Walking a helical minibinder across the surface of a tRNA methyltransferase

The surface covered here is a shallow patch built mostly from loops, with the ends of two strands and one stretch of helix beside them. It mixes greasy side chains with charged ones, both acidic and basic, and leaves several backbone groups open to hydrogen bonding. It belongs to tRNA (guanosine(18)-2'-O)-methyltransferase from Pseudomonadota, an enzyme that methylates a ribose in tRNA; the sequence shown may be only one domain of it.

Target sequence: MNTFPLCYLAVDFRTPSNVGALFRLADALGIEKIYLTGTSITPPNPKLKRLSRSTEQSVPFDYRESAVGTAADLREQGYRLICLEIGVDSIELDALEIRPSEKICLILGSEREGVPIELLEMADVVAHIPMRGINASMNVVTACAIASYEITRQLQGV

The binder is an 89-residue bundle of helices that meets this patch mainly through its first two helices.

Starting binder: MEKEKLMKQAELYARLLIGAVLYGDEDFFRRQKRYLFLFFEKYFKSPEKKEKAKEAAERFLEKIKKTGYEESEKAAEEFLKEIEKIWDE

Modelled complex:
């Protein structure tokens, strides 16, 4: 299966709908792997299976207790760490520059707490999607989809 | 360059916090407030400027919790002017 050198690190994804959507997204866009960390729910899970349309059977994933430890391991393997979070010292997504030779770990925070501070501090980049409306709170998987489309576009050399 | 980035980011926080109050999103409000204060810790060097910036933010946050959207936008303009003045001092 052709995949991009792009993986997701999901921190404390406690909602079956978000985890299921993340798997569907990863399958659709050719994401190489999902790391579910902390208090995230994981397969096997009947509700997750329905919500993911069974894509948890085809998309590689792993569970790791420590999000920080997982991020550190991926950096050691040559992955560039990008947090998707609005706030802190972040850049707009359209200013993000990725070379086709890079490997990317996109770090995604929980709906309640966002991305943990320690991960924000260790990340190579923190990026956000510019909001034009009054309600700036966007669902994390929706934001992930927008970011993933842009990242995979750049990994293809465009 | 550092000033332009500070002001752009402060403006973003003001918009996010007003929206959080308007829609009653307490988790998002708390998260963005935390990030704003961390941002000021990073960008302001002196303890005096850090404290002034935090005090300006607290006044802004108290005002937007008690007023409607139109007056909140005016509060944001005042907040940003205060932040710029603190930076320039």
């Amino acid at each position: 299966m052709n995949t991009f050198p792009l993986c997701y690190l999901a921190v404390d994804f406690r909602t079956p709908s978000n985890v299921g959507a993340l798997f569907r997204l990863a399958d659709a866009l050719g994401i190489e792997k999902i790391y579910l960390t902390g208090t995230s729910i994981t397969p096997p899970n009947p509700k997750l299976k329905r919500l993911s349309r069974s894509t948890e059977q085809s998309v590689p994933f792993d569970y790791r207790e420590s999000a920080v430890g997982t991020a550190a391991d991926l950096r050691e393997q040559g992955y560039r760490l990008i947090c998707l979070e609005i706030g802190v010292d972040s850049i707009e997504l359209d200013a993000l520059e990725i070379r086709p030779s890079e490997k990317i770990c996109l770090i995604l925070g929980s709906e309640r707490e966002g991305v943990p501070i320690e991960l924000l501090e260790m990340a190579d980049v923190v990026a956000h999607i510019p909001m034009r409306g009054i309600n700036a709170s966007m669902n994390v998987v929706t934001a992930c989809a927008i970011a993933s489309y842009e990242i995979t576009r750049q990994l293809q050399g465009v | 360059m550092e000033k332009e980035k500070l002001m752009k980011q402060a403006e973003l926080y003001a918009r996010l916090l007003i929206g959080a109050v308007l829609y009653g999103d307490e988790d998002f409000f708390r998260r963005q407030k935390r990030y704003l204060f961390l941002f000021f810790e990073k960008y302001f060097k002196s303890p005096e400027k850090k404290e002034k910036a935090k005090e300006a933010a607290e006044r802004f946050l108290e005002k937007i919790k008690k007023t409607g959207y139109e007056e909140s936008e005016k509060a944001a303009e005042e907040f940003l002017k205060e932040i710029e003045k603190i930076w320039d001092e």

Every structure and outcome below is computed, a model's judgment of the interface, and none has been measured.

In the starting model, the binder's Tyr35 sits centrally in helix 2, among the target's Glu85, Ile86, Gly87, Ile117 and Leu120. Its neighbor Arg31 pairs with the target's Glu85, and Asp27 pairs with Arg112. At one edge, the binder's Lys5, Lys42 and Tyr43 gather around the target's Asp89. Each round mutates the incumbent, the best design so far.

The first round makes two mutations: leucine 12 to threonine in helix 1 and phenylalanine 28 to tyrosine in helix 2. Leu12 packs against the target's Ile86 and His128, and Phe28 against Ala136 and Ser137. The double variant's predicted affinity decreases, and the incumbent stays. The model gives no trustworthy placement, so there are no new contacts to read. Both mutations add polarity where the old side chains are greasy, which may be the cost.

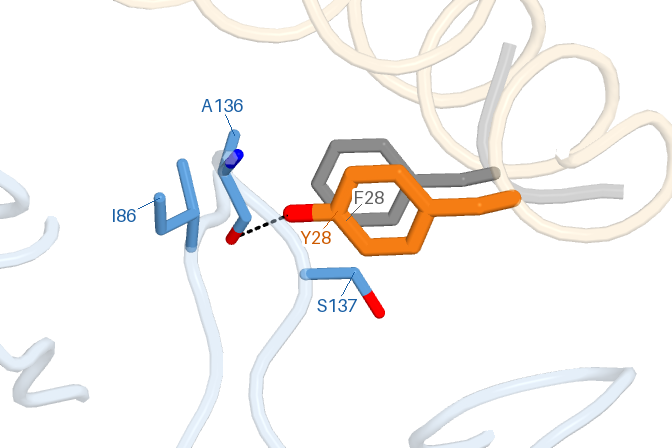
Close-up of phenylalanine 28 to tyrosine, with the old side chain in gray, the new one in orange and the target's Ile86, Ala136 and Ser137 in blue. Only one of the repeated predictions is pictured each time, with dashes for its possible hydrogen bonds; some don't hold up in repeat predictions, and the text doesn't count them.

The next round combines phenylalanine 28 to methionine with arginine 34 to tyrosine, both in helix 2. Phe28 has the packing just described; Arg34 hydrogen-bonds to the backbone of the target's Glu113. Computed for this pair: weaker binding to the target. The incumbent stays. Again the pose is unreliable. Methionine is greasy but not aromatic, and tyrosine lacks arginine's positive charge; either change could matter, and the round can't separate them.

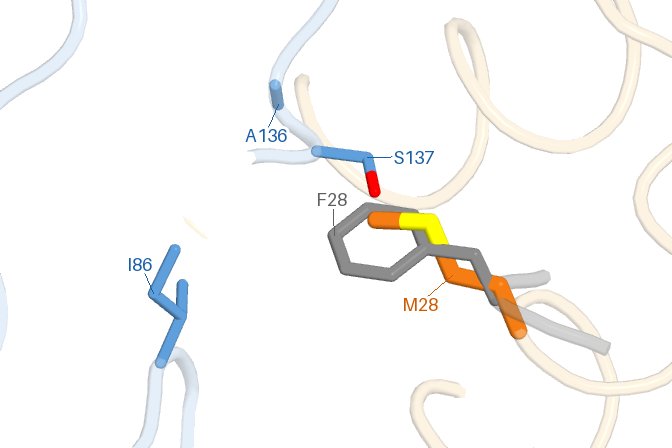
Close-up of phenylalanine 28 to methionine, with the target's Ile86, Ala136 and Ser137.

Three helix 2 mutations follow: aspartate 27 to glutamate, arginine 31 to serine and tyrosine 43 to tryptophan. Asp27 forms a salt bridge with the target's Arg112. Arg31 forms one with Glu85, hydrogen-bonds to the backbone of Glu111, and packs on Glu113 and Gly114. Tyr43 hydrogen-bonds to Asp89 and packs on it. After these mutations, the predicted affinity for the target is lower, and the incumbent stays. No dependable pose emerges. Serine is short and uncharged, so losing Arg31's salt bridge is a likely contributor.

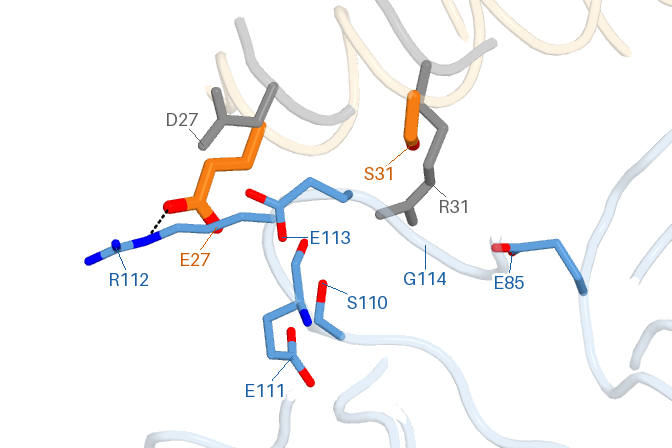
Close-up of arginine 31 to serine and aspartate 27 to glutamate, with the target's Glu85, Ser110, Glu111, Arg112, Glu113 and Gly114.

Now phenylalanine 28 to tyrosine returns, joined by leucine 12 to asparagine and arginine 15 to glutamine in helix 1. Leu12 and Phe28 have the packing already described, while Arg15 only grazes the target's Met131. Our calculations indicate that the trio disfavors complex formation with the target, so the incumbent stays. The model can't place the complex with confidence. Polar asparagine is a poor match for the greasy Ile86, a plausible part of the loss.

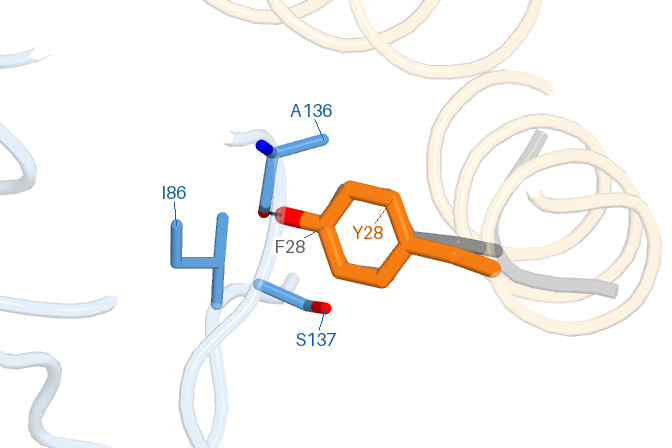
Close-up of phenylalanine 28 to tyrosine, with the target's Ile86, Ala136 and Ser137.

The following round takes lysine 5 to histidine in helix 1, with aspartate 27 to serine and phenylalanine 28 to aspartate in helix 2. Lys5 forms a salt bridge with the target's Asp89, Asp27 one with Arg112, and Phe28 packs on Ala136 and Ser137. Owing to these mutations, the modelled complex weakens, and the incumbent stays. The pose is once more too uncertain to read. Serine can't supply the negative charge that Asp27 offers Arg112, and aspartate puts charge where Phe28 was greasy.

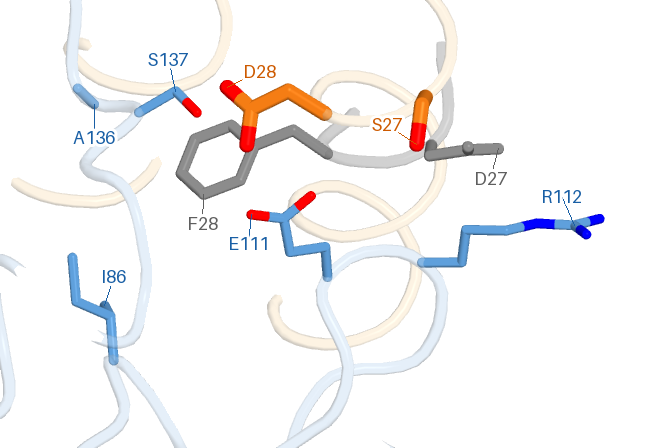
Close-up of phenylalanine 28 to aspartate and aspartate 27 to serine, with the target's Ile86, Glu111, Arg112, Ala136 and Ser137.

Lysine 5 to tyrosine comes next, paired with tyrosine 35 to phenylalanine. Lys5 holds its salt bridge to the target's Asp89. Tyr35 hydrogen-bonds to Glu85 and to the backbone of Val115, and packs on Glu85, Ile86, Gly87, Ile117 and Leu120. The double variant keeps its predicted affinity, near enough, so the incumbent stays. Tyr5 hydrogen-bonds to Asp89 and packs on it. Phe35 still packs on Glu85, Gly87 and Leu120, and now on Val88, but without a hydroxyl it loses both hydrogen bonds. The new contacts at position 5 may offset that loss.

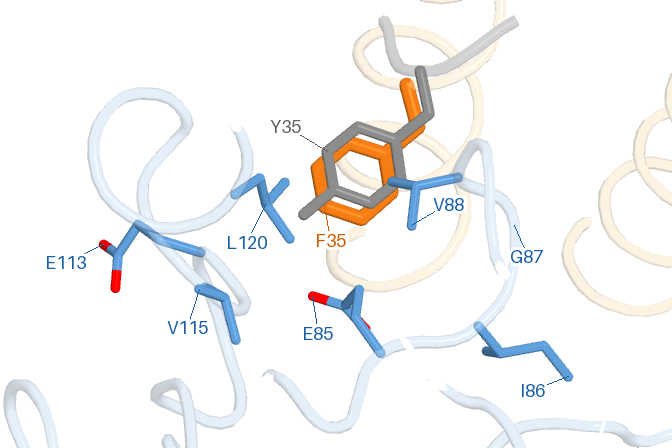
Close-up of tyrosine 35 to phenylalanine, with the target's Glu85, Ile86, Gly87, Val88, Glu113, Val115 and Leu120.

The next three mutations are lysine 5 to arginine, aspartate 25 to glutamate in the loop between helices 1 and 2, and tyrosine 43 to arginine. Lys5 and Tyr43 both contact the target's Asp89; Asp25 scarcely reaches Ser137. The triple variant's predicted affinity increases, and all three mutations carry forward. Glu25 now hydrogen-bonds to Asn135 and Ser137. Arg43 forms a salt bridge with Asp89, while Arg5 has no steady contact and Lys42 loses its own salt bridge there. Glutamate's longer side chain probably helps it reach, though the gain belongs to the three together.

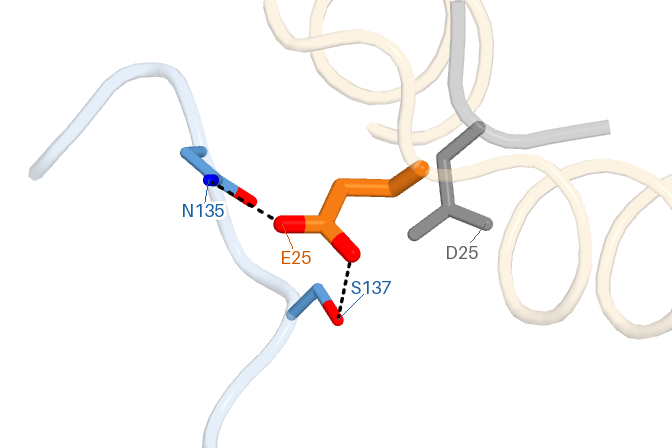
Close-up of aspartate 25 to glutamate, with the target's Asn135 and Ser137.

On this new incumbent, aspartate 27 to glutamate is tried with phenylalanine 28 to serine. Asp27 packs on the target's Arg112, and Phe28 now packs on Ile86 as well as Ala136 and Ser137. Computed for the pair: much weaker binding to the target. The incumbent stays, and the variant has no reliable pose. Small, polar serine can't fill the space of an aromatic ring, a likely contributor.

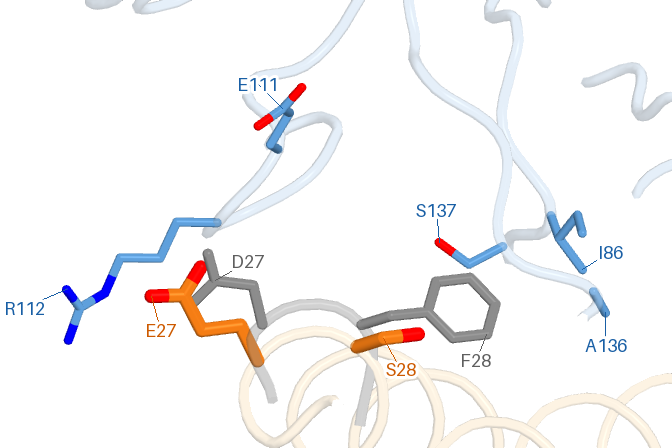
Close-up of phenylalanine 28 to serine and aspartate 27 to glutamate, with the target's Ile86, Glu111, Arg112, Ala136 and Ser137.

Leucine 16 to tyrosine, tyrosine 23 to tryptophan and arginine 31 to histidine form the next set. In helix 1, Leu16 packs on the target's Ile86 and Tyr23 on Ile134 and Asn135; Arg31 keeps its contacts with Glu85, Glu111, Glu113 and Gly114. After the three mutations, the predicted affinity for the target is lower, and the incumbent stays. Tyr16 reaches Ile86, Met131 and Ala136, and Trp23 keeps its old partners. His31 packs on Glu113 and hydrogen-bonds to the backbone of Gly114, but the salt bridge to Glu85 is gone. That lost charge pairing may outweigh the added packing.

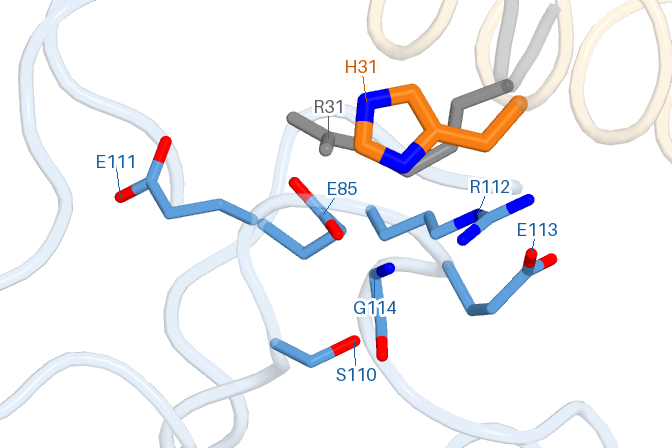
Close-up of arginine 31 to histidine, with the target's Glu85, Ser110, Glu111, Arg112, Glu113 and Gly114.

Position 31 changes again, arginine to glutamate, alongside phenylalanine 28 to methionine. Arg31 and Phe28 have the same contacts as before. Our calculations indicate that the pair strongly disfavors complex formation with the target, and the incumbent stays. No pose can be trusted. Glutamate reverses the charge beside the target's Glu85, Glu111 and Glu113, so repulsion is a reasonable suspect.

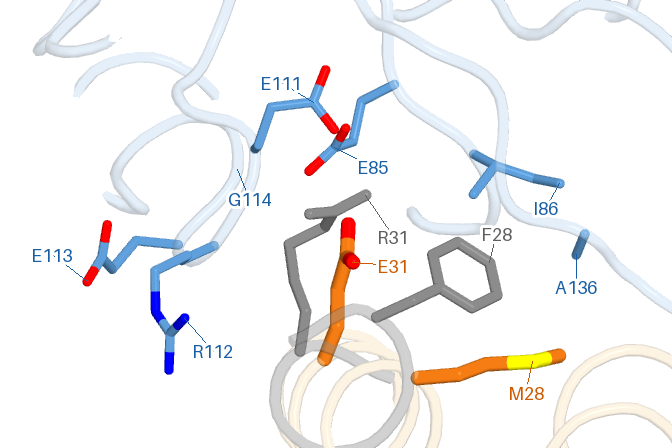
Close-up of arginine 31 to glutamate and phenylalanine 28 to methionine, with the target's Glu85, Ile86, Glu111, Arg112, Glu113, Gly114 and Ala136.

Glycine 19 to tyrosine in helix 1 is tested with arginine 30 to glycine in helix 2. Gly19 lies close to the target's Ile134 with little real contact, and Arg30 sits near Arg112, a like charge. Owing to these mutations, the modelled complex weakens sharply, and the incumbent stays. With no dependable pose, the contacts don't explain why. Tyrosine may be too bulky for glycine's place, and glycine tends to loosen a helix.

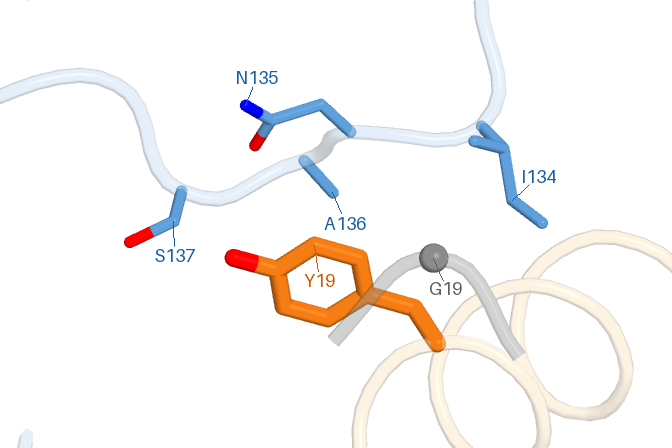
Close-up of glycine 19 to tyrosine, with the target's Ile134, Asn135, Ala136 and Ser137.

Tyrosine 13 to phenylalanine in helix 1 now joins leucine 38 to histidine in helix 2. Tyr13 hydrogen-bonds to the backbone of the target's Gly87 and packs on it; Leu38 packs on Ile117. The double variant gains predicted affinity, and both mutations carry forward. Phe13 keeps only the packing. His38 still packs on Ile117 and adds a hydrogen bond to Glu121, a polar partner that leucine can't engage, which may help. Elsewhere, Gln9 picks up a hydrogen bond to the backbone of Gly87, and Arg31 one to that of Ser110.

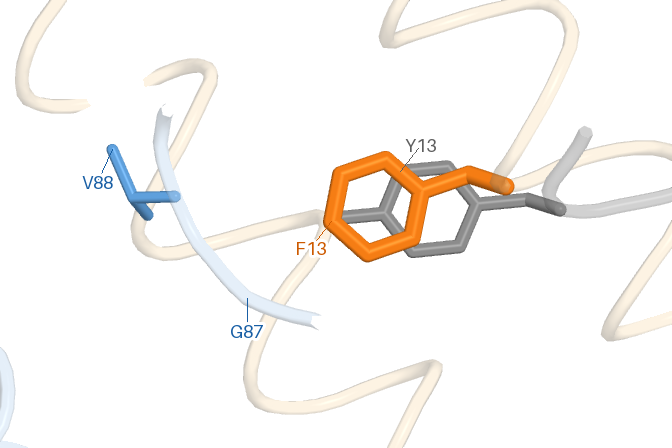
Close-up of tyrosine 13 to phenylalanine, with the target's Gly87 and Val88.

Position 13 moves once more, phenylalanine to alanine, with glutamate 73 to phenylalanine in helix 4. Phe13 packs on the target's Gly87; Glu73 touches nothing steadily. The new variant's predicted affinity increases, and both mutations carry forward. Neither new side chain makes a steady contact, though Gln9 now packs on Val88. The contacts listed don't account for the gain.

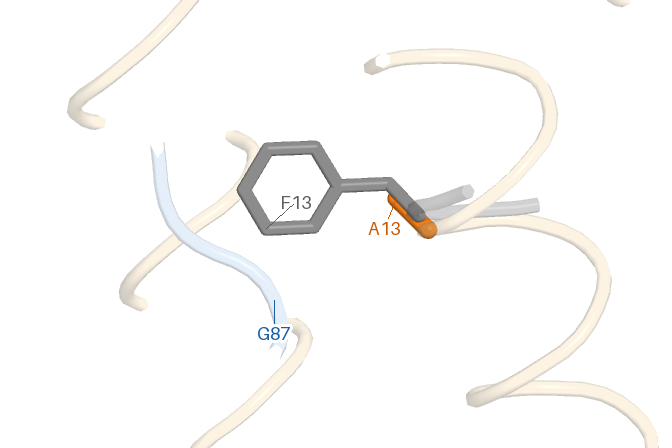
Close-up of phenylalanine 13 to alanine, with the target's Gly87.

Next come glutamine 9 to leucine in helix 1, arginine 34 to lysine and arginine 43 to asparagine. Gln9 hydrogen-bonds to the backbone of the target's Gly87 and Val88 and packs on Val88. Arg34 pairs with Glu113, also bonding to its backbone, and packs on Ile117. Arg43 forms a salt bridge with Asp89. Computed for the trio: tighter binding to the target. All three carry forward. Leu9 keeps the packing on Val88, a greasy match that may favor it. Lys34 keeps the backbone bond and the packing on Ile117 but not the salt bridge, and Asn43 has no steady contact.

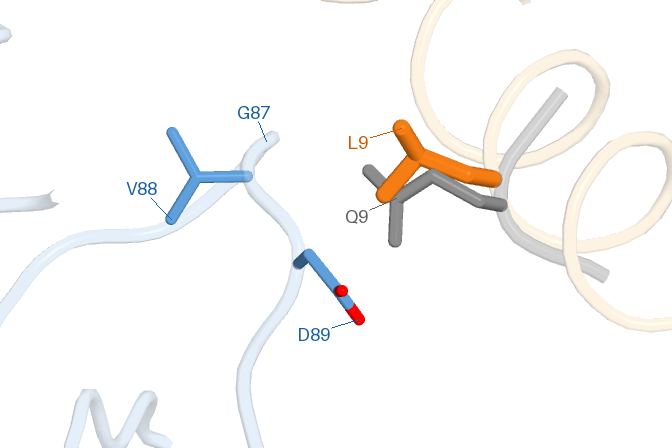
Close-up of glutamine 9 to leucine, with the target's Gly87, Val88 and Asp89.

Arginine 15 to lysine and lysine 34 to arginine make up the following round. Arg15 now hydrogen-bonds to the backbone of the target's Met131 and Gly133; Lys34 has the contacts just given. After both mutations, the predicted affinity for the target is about the same, and the incumbent stays. Lys15 loses its steady contacts, while Arg34 keeps the bond to Glu113's backbone but not the packing on Ile117. Both swaps preserve positive charge, which may be why so little changes.

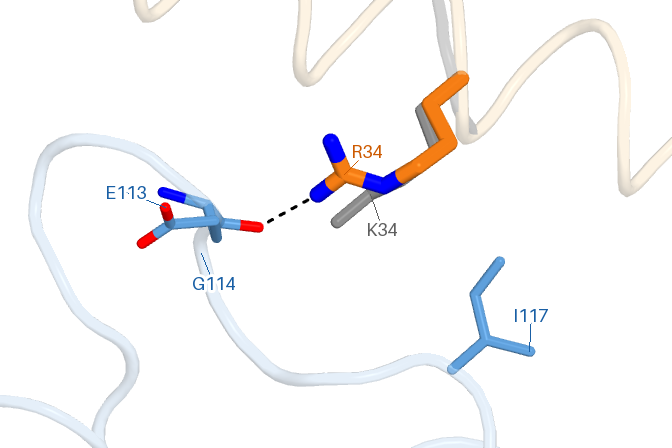
Close-up of lysine 34 to arginine, with the target's Glu113, Gly114 and Ile117.

Leucine 9 to aspartate is then combined with asparagine 43 to arginine. Leu9 packs on the target's Val88, and Asn43 makes no steady contact. Our calculations indicate that the pair strongly disfavors complex formation with the target, so the incumbent stays. Arg43 regains its salt bridge with Asp89, but Asp9 gives up the packing and lies near that same acid. Repulsion between like charges is the likeliest cost.

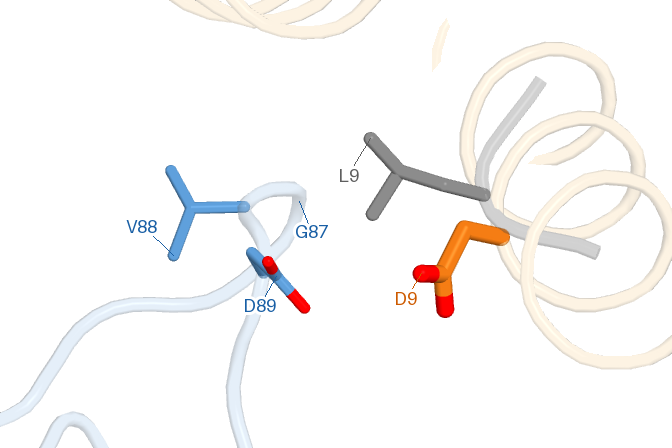
Close-up of leucine 9 to aspartate, with the target's Gly87, Val88 and Asp89.

Arginine 15 to lysine comes back, this time with glutamate 48 to serine in helix 3. Arg15 hydrogen-bonds to the backbone of the target's Met131 and Gly133, and Glu48 touches nothing steadily. Owing to these mutations, the complex is predicted to hold about as before, and the incumbent stays. Neither new residue has a steady contact, which suggests that Arg15's hydrogen bonds contribute little here.

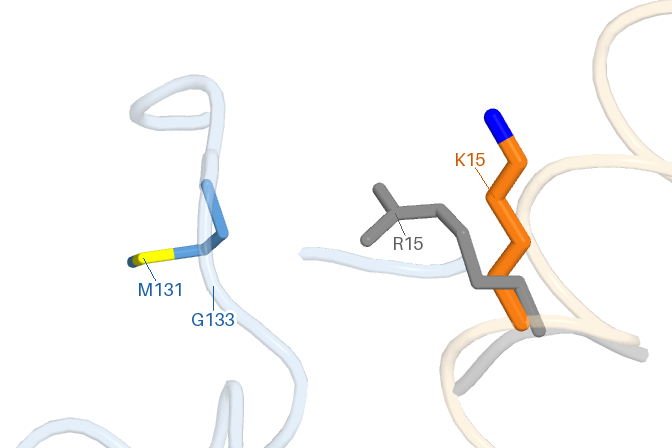
Close-up of arginine 15 to lysine, with the target's Met131 and Gly133.

One more round sets leucine 9 to aspartate beside phenylalanine 29 to leucine in helix 2 and tyrosine 69 to leucine in helix 4. Leu9 packs on the target's Val88 and Tyr69 on Ile134, while Phe29 has no steady contact. The triple variant loses predicted affinity, and the incumbent stays. Leu69 still packs on Ile134, and Leu29 touches nothing steadily. Asp9 again sits near Asp89, so charge repulsion is the simplest reading.

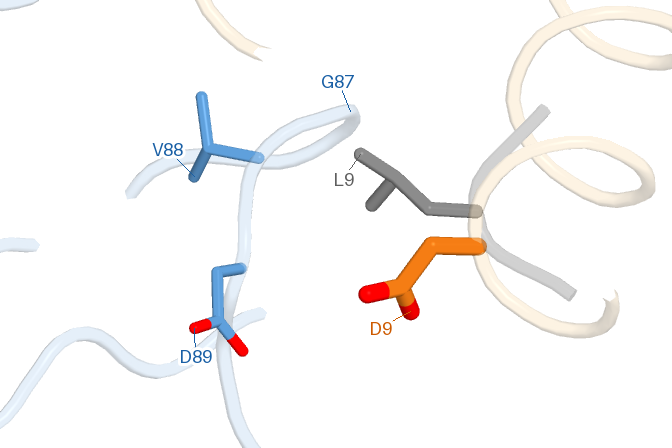
Close-up of leucine 9 to aspartate, with the target's Gly87, Val88 and Asp89.

The overall best is therefore the design that took leucine 9, lysine 34 and asparagine 43 together. It is predicted to bind far better than the starting binder, and its modelled interface is confident.

Final binder: MEKERLMKLAELAARLLIGAVLYGEEDFFRRQKKYLFHFFEKNFKSPEKKEKAKEAAERFLEKIKKTGYEESFKAAEEFLKEIEKIWDE

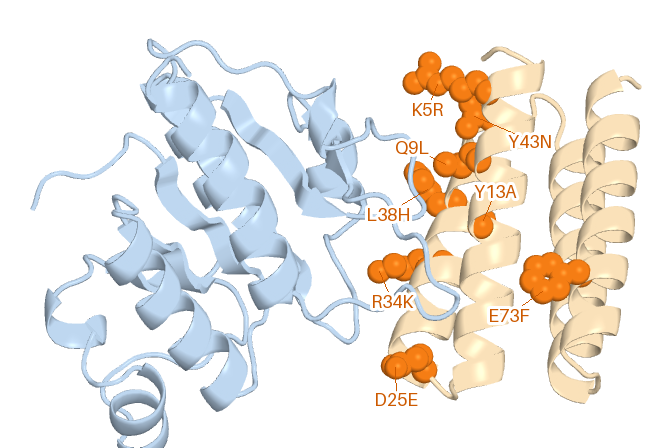
The whole final complex, with the target in pale blue, the binder in pale orange and the side chains that differ from the start as orange spheres.

What does this target want from a binder? The predictions favor a greasy, aromatic residue at position 28, against the target's Ile86, Ala136 and Ser137. Tyrosine, methionine, serine and aspartate all appear there only in losing rounds, though always with other mutations. They also favor arginine at 31, facing Glu85 and the backbone of Ser110 and Glu111; serine, histidine and glutamate lose, again in company. Aspartate at 27 suits Arg112, and neither glutamate nor serine appears there in a winning round.

At position 9, leucine against Val88 looks good, and an acid near Asp89 is best avoided. Position 34 seems to want a positive charge, with lysine and arginine nearly equivalent. Glutamate at 25 and histidine at 38 bring useful polar contacts, though each arrived with other mutations. Some positions are forgiving: 15 accepts lysine, and 13 accepts alanine. A contact gained or lost is thus only a clue, since the predicted affinity sometimes rises as hydrogen bonds and salt bridges disappear.